Biochemist: The target is a GIY-YIG nuclease family protein from Pseudomonadota.

Its sequence is: MSDDLWWVYVLQCRGDRLYTGIARDPHARYQQHVSGKGARFTRAFPPEQLLASRAFATQSEALREEARIKRLSRPAKLALVSGWQAE

The starting minibinder is: QLIEIIKAAFEEIKEMLSEKLGENMTMTETEDGDIIIVNENGDPKAYLKMDDDPPTFYLFSNSPEIQARFEAIKKKFEEEYGEDVASFQIIPQ

Computed backbone of the complex, before any changes:
């Protein structure tokens, strides 16, 4: 049941950078980034914190939300993260 | 080099989408190197995730004709460069 969810997550990375991704388990994926097994971006700018995540029922919804977030300005990404944290 | 080959294939996907949908498509490159194709309304139609291993082309379409053209692009790419260079996935809307 919960294993069917797709999560969109946002990381705080070195150099005041934000990284957005999707995963079936955002905490496990965060640990992959921490260990250097994540993405080229997070190897160059190591993760400092998992800021927030949100679950979606389908991969399509999660991928579309990831794409939308990646196109946002930094202030808009932070506002979105703050909204997720308040929920 | 491989990054340019992958980006060129994504440009081919953009041209196919523009043709089949009759809309201008825009590519947007993100800070982390992903590339997103959006229509005139800003809706994502395709997404190149460079942070996947291997990099993955995602197509957002329910159209059998567009899906078939995407599969043809995949087949041509894999014949020329091999199956391990990139992944191709269709995501139903």
């Amino acid at each position: 049941m919960s294993d069917d969810l797709w999560w969109v997550y946002v990381l705080q990375c070195r150099g005041d950078r934000l990284y957005t991704g999707i995963a079936r388990d955002p905490h496990a994926r965060y640990q992959q980034h921490v260990s250097g097994k994540g993405a080229r971006f997070t190897r160059a700018f190591p993760p400092e914190q998992l800021l927030a995540s949100r679950a979606f029922a389908t991969q399509s919804e999660a991928l579309r939300e990831e794409a939308r977030i990646k196109r946002l300005s930094r202030p808009a990404k932070l506002a979105l993260v703050s909204g997720w944290q308040a929920e | 080099q491989l990054i340019e080959i992958i980006k060129a294939a994504f440009e081919e996907i953009k041209e196919m989408l523009s043709e089949k949908l009759g809309e201008n498509m825009t590519m947007t490159e993100t800070e982390d190197g992903d590339i997103i194709i959006v229509n005139e309304n800003g809706d994502p139609k395709a997404y190149l995730k460079m942070d996947d291993d291997p990099p993955t082309f995602y197509l957002f379409s329910n159209s059998p004709e567009i899906q078939a053209r995407f599969e043809a692009i995949k087949k041509k790419f894999e014949e020329e460069y091999g199956e391990d260079v990139a992944s191709f996935q269709i995501i139903p809307q």

Structural biologist: All the structures and binding outcomes here are computed predictions, not measurements.

Biochemist: What happens on changing the binder's threonine 28 to valine and lysine 49 to histidine?

Structural biologist: Predicted affinity decreases, so the starting design remains the parent, the one we build on. Lys49 forms a salt bridge with target Glu66, whereas histidine offers a hydrogen bond. Binder Glu31 also loses its contacts with target Arg17 and Phe41. Position 28 only grazes target Arg71 either way, so the lost charge pairing is the likelier cause, though the replacements are not separated.

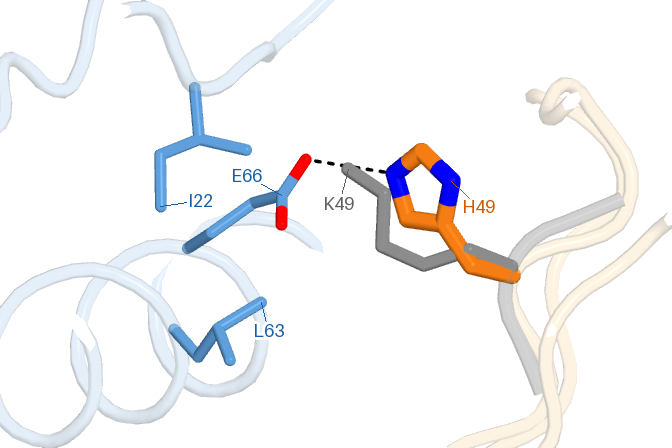
Lysine 49 to histidine, with the old side chain gray, the new one orange, and target Ile22, Leu63 and Glu66 blue. Each close-up shows one of several predicted models, with close polar atoms joined by dashes; some don't hold up in repeat predictions, and the text doesn't count them.

Biochemist: What about proline 44 to valine, in a binder loop?

Structural biologist: This variant is a better predicted binder and becomes the parent. Proline only skims target Arg64 and Ala67, while valine settles against Ala67. Covering that small nonpolar spot on the target helix seems to outweigh the loss of contact between binder Asp51 and target Tyr19.

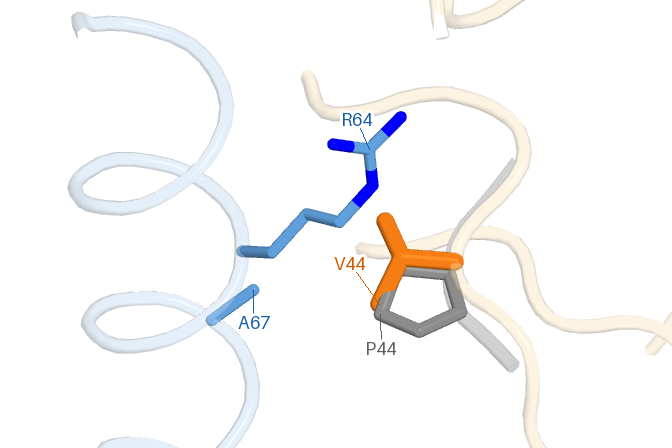
Proline 44 to valine, beside target Arg64 and Ala67.

Biochemist: And isoleucine 36 to valine, on the binder's second strand?

Structural biologist: It underperforms the parent in silico and is dropped. Both side chains rest on target Ala67 and Arg71, so the contacts alone don't explain it. Valine is a carbon smaller and may fill the space less snugly.

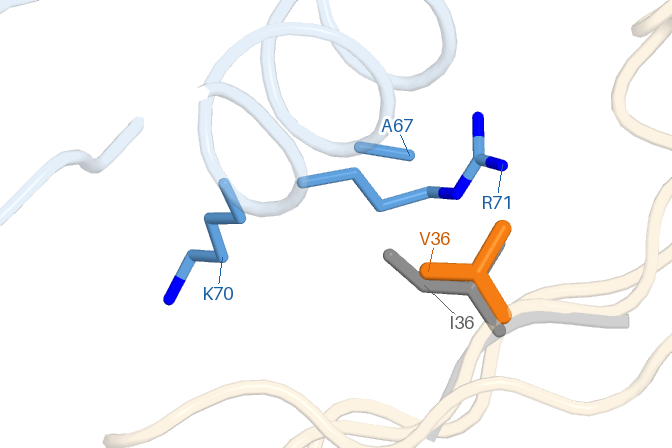
Isoleucine 36 to valine, with target Ala67, Lys70 and Arg71.

Biochemist: How does isoleucine 36 to tyrosine compare?

Structural biologist: Predicted affinity decreases sharply, so isoleucine stays. Tyrosine reaches target Lys70 as well as Ala67 and Arg71, but binder Val38 comes away from Arg71, and binder Val44 from Ala67. The ring probably crowds out its neighbors. Together with the valine result, that suggests a space sized for isoleucine.

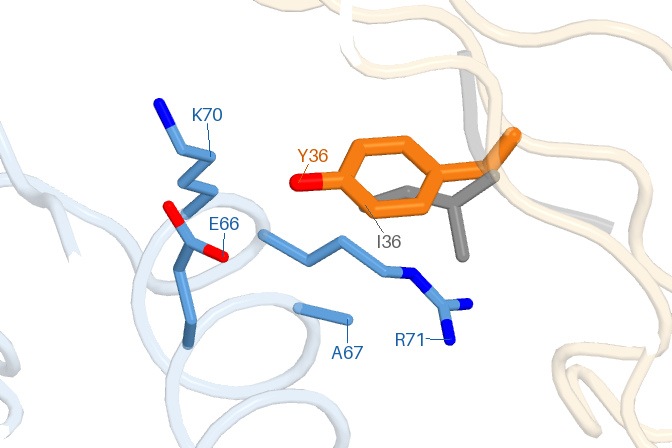
Isoleucine 36 to tyrosine, with target Glu66, Ala67, Lys70 and Arg71.

Biochemist: On the same strand, what do aspartate 34 to arginine and valine 38 to glutamate do together?

Structural biologist: By the model, that variant is far less likely to bind, and neither replacement is kept. In the parent, Asp34 pairs with target Lys70 despite the nearby negative charge of target Glu66, and Val38 leans on target Arg71. The variant cannot be placed reliably, so its contacts are unknown. Arginine might repel Lys70, and glutamate might spoil the nonpolar fit at 38.

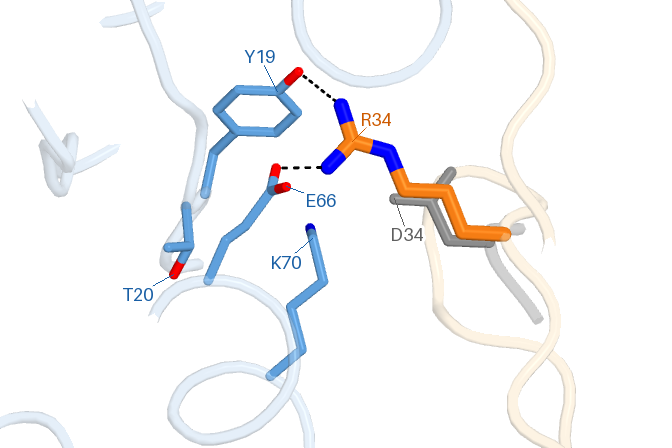
Aspartate 34 to arginine, with target Tyr19, Thr20, Glu66 and Lys70.

Biochemist: What comes of tyrosine 47 to isoleucine, on the binder's third strand?

Structural biologist: It gives a poorer predicted binder, and the parent stands. Tyr47 lies across target Leu63, Glu66 and Ala67 and hydrogen-bonds to Glu66. Isoleucine keeps the nonpolar partners but loses Glu66, and binder Gln93 leaves target Arg64. Binder Asp51 regains its hydrogen bond to target Tyr19, which apparently cannot make up for tyrosine's reach and polar tip.

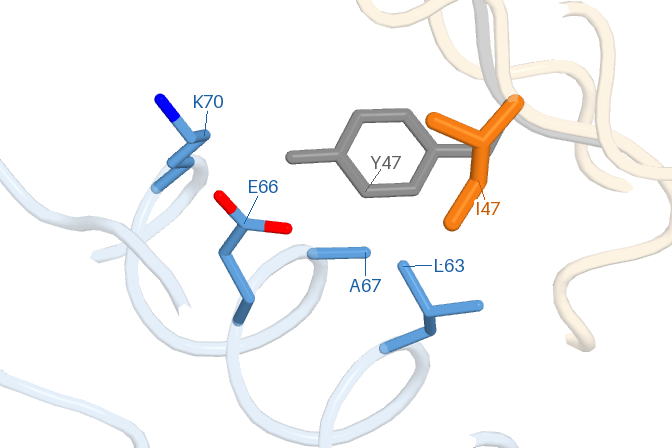
Tyrosine 47 to isoleucine, facing target Leu63, Glu66, Ala67 and Lys70.

Biochemist: And lysine 49 to isoleucine, further along that strand?

Structural biologist: That variant underperforms badly in silico and is discarded. Lys49 bridges to target Glu66, although it sits near the positive target Lys70. With isoleucine, no dependable arrangement of the complex emerges. Since this replacement comes alone, lysine clearly matters to the prediction, and I infer that its charge helps position the binder.

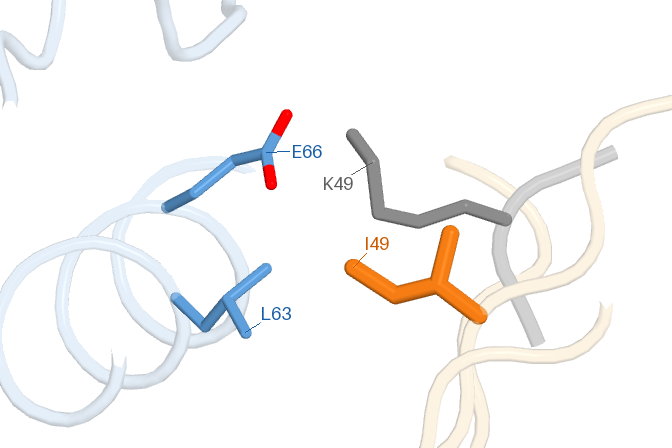
Lysine 49 to isoleucine, with the variant overlaid on the parent's pose near target Leu63 and Glu66.

Biochemist: What about the binder's glutamate 12 to lysine with threonine 30 to alanine?

Structural biologist: Predicted affinity increases, and both replacements pass into the new parent. Position 12, in the first helix, has no persistent target contact before or after. Position 30, on the first strand, sits against target Lys70 as either threonine or alanine. The contacts don't account for the gain, and neither replacement can take the credit alone.

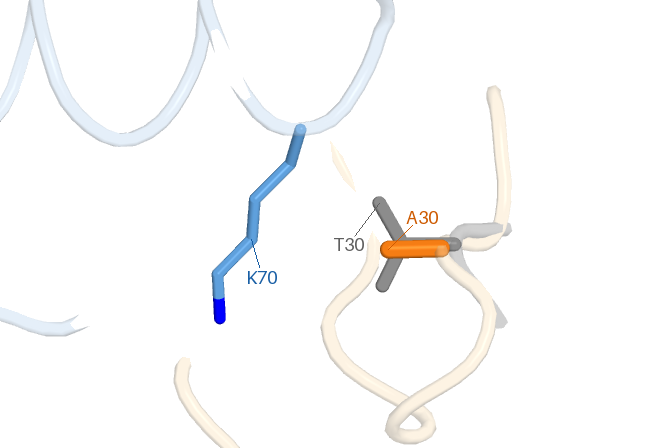
Threonine 30 to alanine, next to target Lys70.

Biochemist: How does the binder fare with alanine 30 to glycine and valine 44 to asparagine?

Structural biologist: It becomes a much poorer predicted binder, so Ala30 and Val44 remain. Glycine has no side chain to lay against target Lys70. Asparagine gives up valine's contact with target Ala67 for a hydrogen bond to target Arg71. Both remove nonpolar contact, and glycine may also loosen the strand, so either could be responsible.

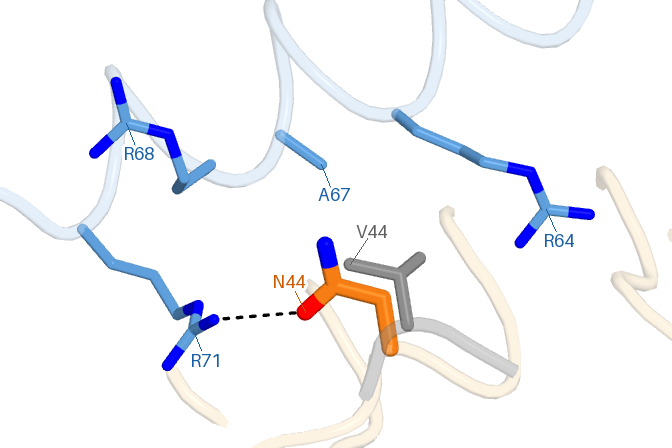
Valine 44 to asparagine, with target Arg64, Ala67, Arg68 and Arg71.

Biochemist: Suppose the binder has glutamate 31 to arginine and tyrosine 47 to phenylalanine?

Structural biologist: The model makes it less likely to bind, and the parent is unchanged. Glu31, in a loop, forms a salt bridge with target Arg17 and touches target Phe41. Arginine loses these and puts a positive charge by Arg17. Phe47 keeps the ring contacts and adds target Lys70, but lacks the hydroxyl that bonds to target Glu66. Neighboring contacts shift too, but the lost polar pairings are a plausible cause.

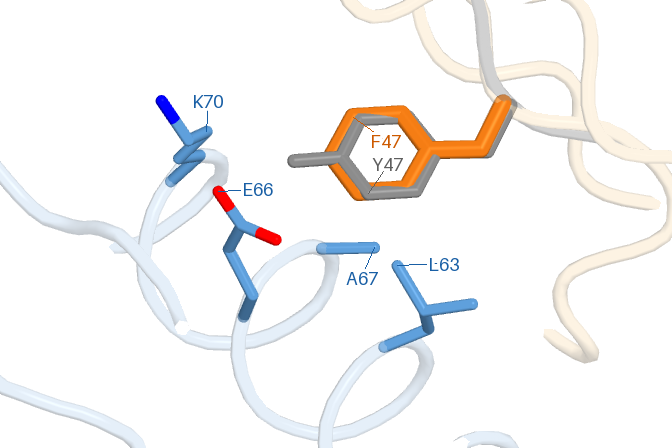
Tyrosine 47 to phenylalanine, against target Leu63, Glu66, Ala67 and Lys70.

Biochemist: And glutamate 31 to tryptophan with lysine 49 to tyrosine?

Structural biologist: Predicted affinity falls steeply, and the variant is set aside. The parent's salt bridges from Glu31 to target Arg17 and from Lys49 to target Glu66 cannot be made by neutral aromatic rings. That fits the earlier results at these positions, but the modeled placement is too uncertain to say what the rings do instead.

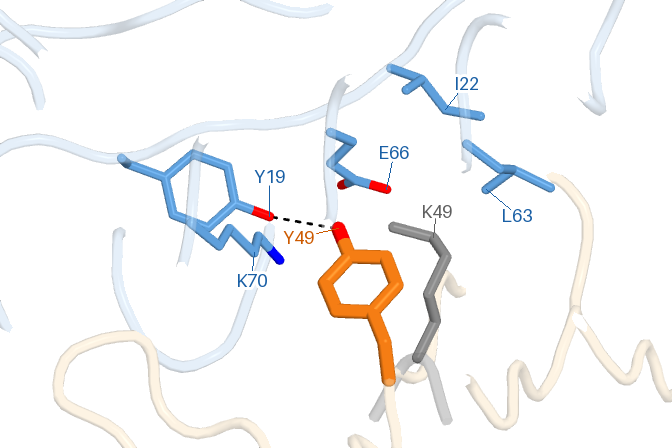
Lysine 49 to tyrosine, with target Tyr19, Ile22, Leu63, Glu66 and Lys70.

Biochemist: What does phenylalanine 60 to aspartate do on the binder's fourth strand?

Structural biologist: It underperforms in silico, so Phe60 is retained. The ring covers target Leu63 and Arg64. Aspartate gains a salt bridge with Arg64 but abandons Leu63, and binder Gln93 loses touch with Arg64. A surface charge pair competes with water, and here it seems worth less than the hydrophobic cover.

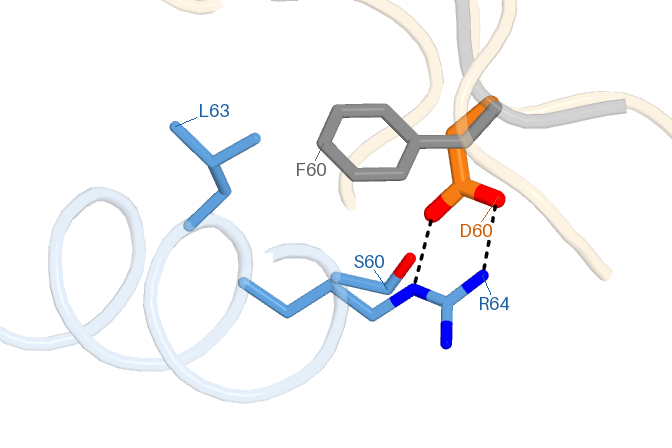
Phenylalanine 60 to aspartate, near target Ser60, Leu63 and Arg64.

Biochemist: What about the binder's alanine 9 to threonine and asparagine 24 to threonine?

Structural biologist: Predicted affinity is essentially unchanged, and the parent is kept. Position 9 is in the first helix and position 24 in a loop. Neither engages the target consistently in either form, which fits a neutral result.

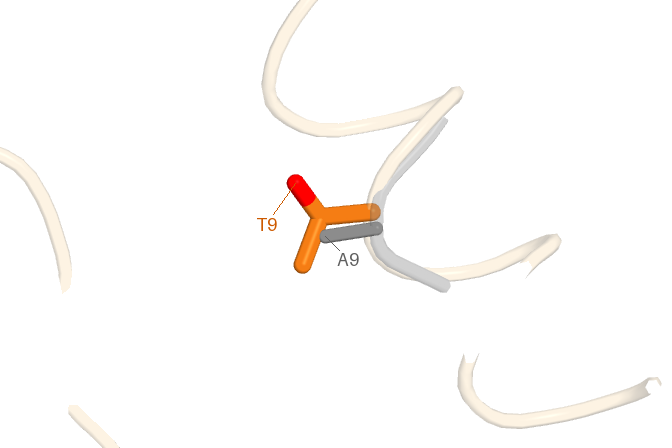
Alanine 9 to threonine, with no target residue near enough to draw.

Biochemist: And the binder's isoleucine 6 to leucine with isoleucine 91 to methionine?

Structural biologist: This variant outperforms the parent in silico and takes its place. On the fifth strand, Ile91 contacts target Ser60 and Leu63, and the longer, more flexible methionine extends to Gln59 as well. Binder Pro92 gains a backbone hydrogen bond to Ser60, binder Tyr47 bonds to target Lys70, and binder Val44 meets target Arg64 as binder Gln93 leaves it. Position 6, in the first helix, makes no lasting target contact, so methionine is the more obvious explanation, though it is not tested alone.

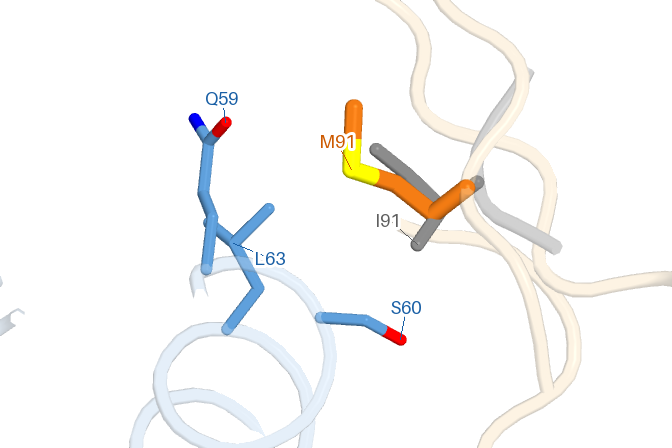
Isoleucine 91 to methionine, with target Gln59, Ser60 and Leu63.

Biochemist: How do alanine 30 to glutamine and tyrosine 47 to glutamine affect the binder?

Structural biologist: It is much less likely to bind, by the model, and neither is carried forward. Gln30 still meets target Lys70. Gln47, however, only brushes target Leu63, Glu66 and Ala67, without tyrosine's hydrogen bonds to Glu66 and Lys70. Binder Ile36, Val44 and Pro92 also lose packing, although the backbone of binder Gly42 bonds to target Arg71. I suspect the missing ring, without being able to clear Gln30.

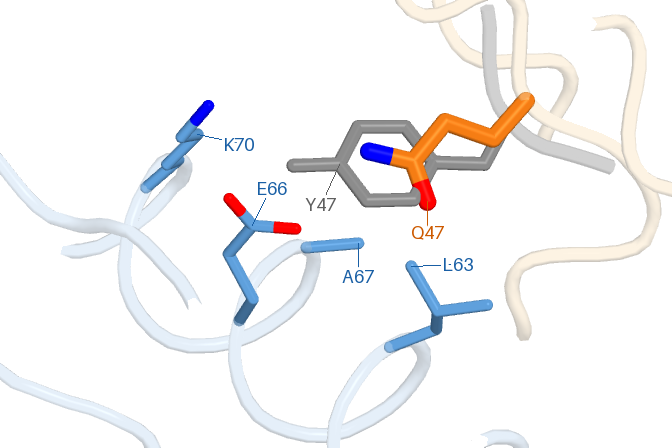
Tyrosine 47 to glutamine, with target Leu63, Glu66, Ala67 and Lys70.

Biochemist: What happens with tyrosine 58 to serine, on the binder's fourth strand?

Structural biologist: There is a large decrease in predicted affinity, so tyrosine stays. Its ring presses on target Leu63, while serine makes no stable contact. Binder Lys49 also leaves Leu63, and binder Asp51 trades its contact with target Ala39 and its bond to the Arg40 backbone for a salt bridge with target Arg29. The ring may both cover Leu63 and help seat the binder.

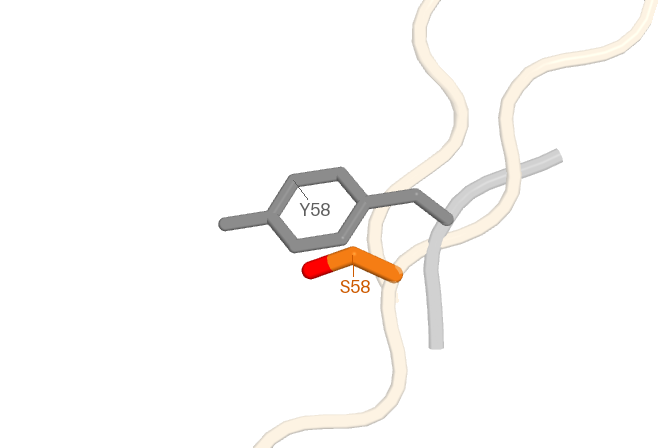
Tyrosine 58 to serine, with the parent overlaid on the variant's pose and no target residue near enough to draw.

Biochemist: And aspartate 32 to serine, in a binder loop?

Structural biologist: The result is a poorer predicted binder, which is not adopted. Asp32 nestles against target Tyr19, Phe41 and Lys70 and forms a salt bridge with that lysine. Serine, shorter and neutral, makes only glancing contact with Phe41 and Lys70. Shifts elsewhere, including a hydrogen bond from binder Asp51 to Tyr19, apparently fail to replace that charge and fit.

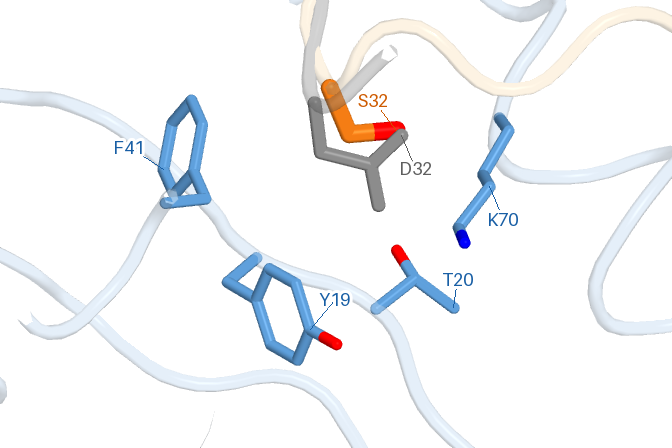
Aspartate 32 to serine, with target Tyr19, Thr20, Phe41 and Lys70.

Biochemist: Which design is best overall?

Structural biologist: The one combining isoleucine 6 to leucine, glutamate 12 to lysine, threonine 30 to alanine, proline 44 to valine and isoleucine 91 to methionine. It is a far better predicted binder than the starting design, and its interface is modeled with confidence.

Its sequence is: QLIEILKAAFEKIKEMLSEKLGENMTMTEAEDGDIIIVNENGDVKAYLKMDDDPPTFYLFSNSPEIQARFEAIKKKFEEEYGEDVASFQIMPQ

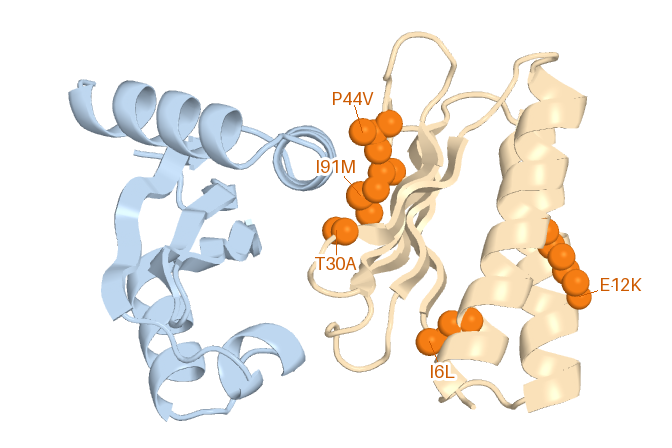
The final complex, with the target pale blue, the binder pale orange, and side chains that differ from the start as orange spheres.

Biochemist: So what does this target want from a binder?

Structural biologist: The predictions favor a close-fitting nonpolar surface over the target helix around Leu63 and Ala67. On the binder, that means aromatic rings at 47, 58 and 60, with tyrosine at 47 also bonding to target Glu66 and Lys70. It also means branched aliphatic side chains, isoleucine at 36 and valine at 44. Methionine at 91 and alanine at 30 belong to the favored design, though each arrives with another replacement.

Around that patch, the predictions favor complementary charges: binder Lys49 for target Glu66, and binder Asp32 for target Lys70. Paired replacements also suggest keeping binder Glu31 for target Arg17, binder Asp34 for target Lys70, and binder Val38 against target Arg71. They argue against removing or reversing those charges, making position 36 smaller or bulkier, and trading the rings for smaller side chains, even when the trade offers a new salt bridge.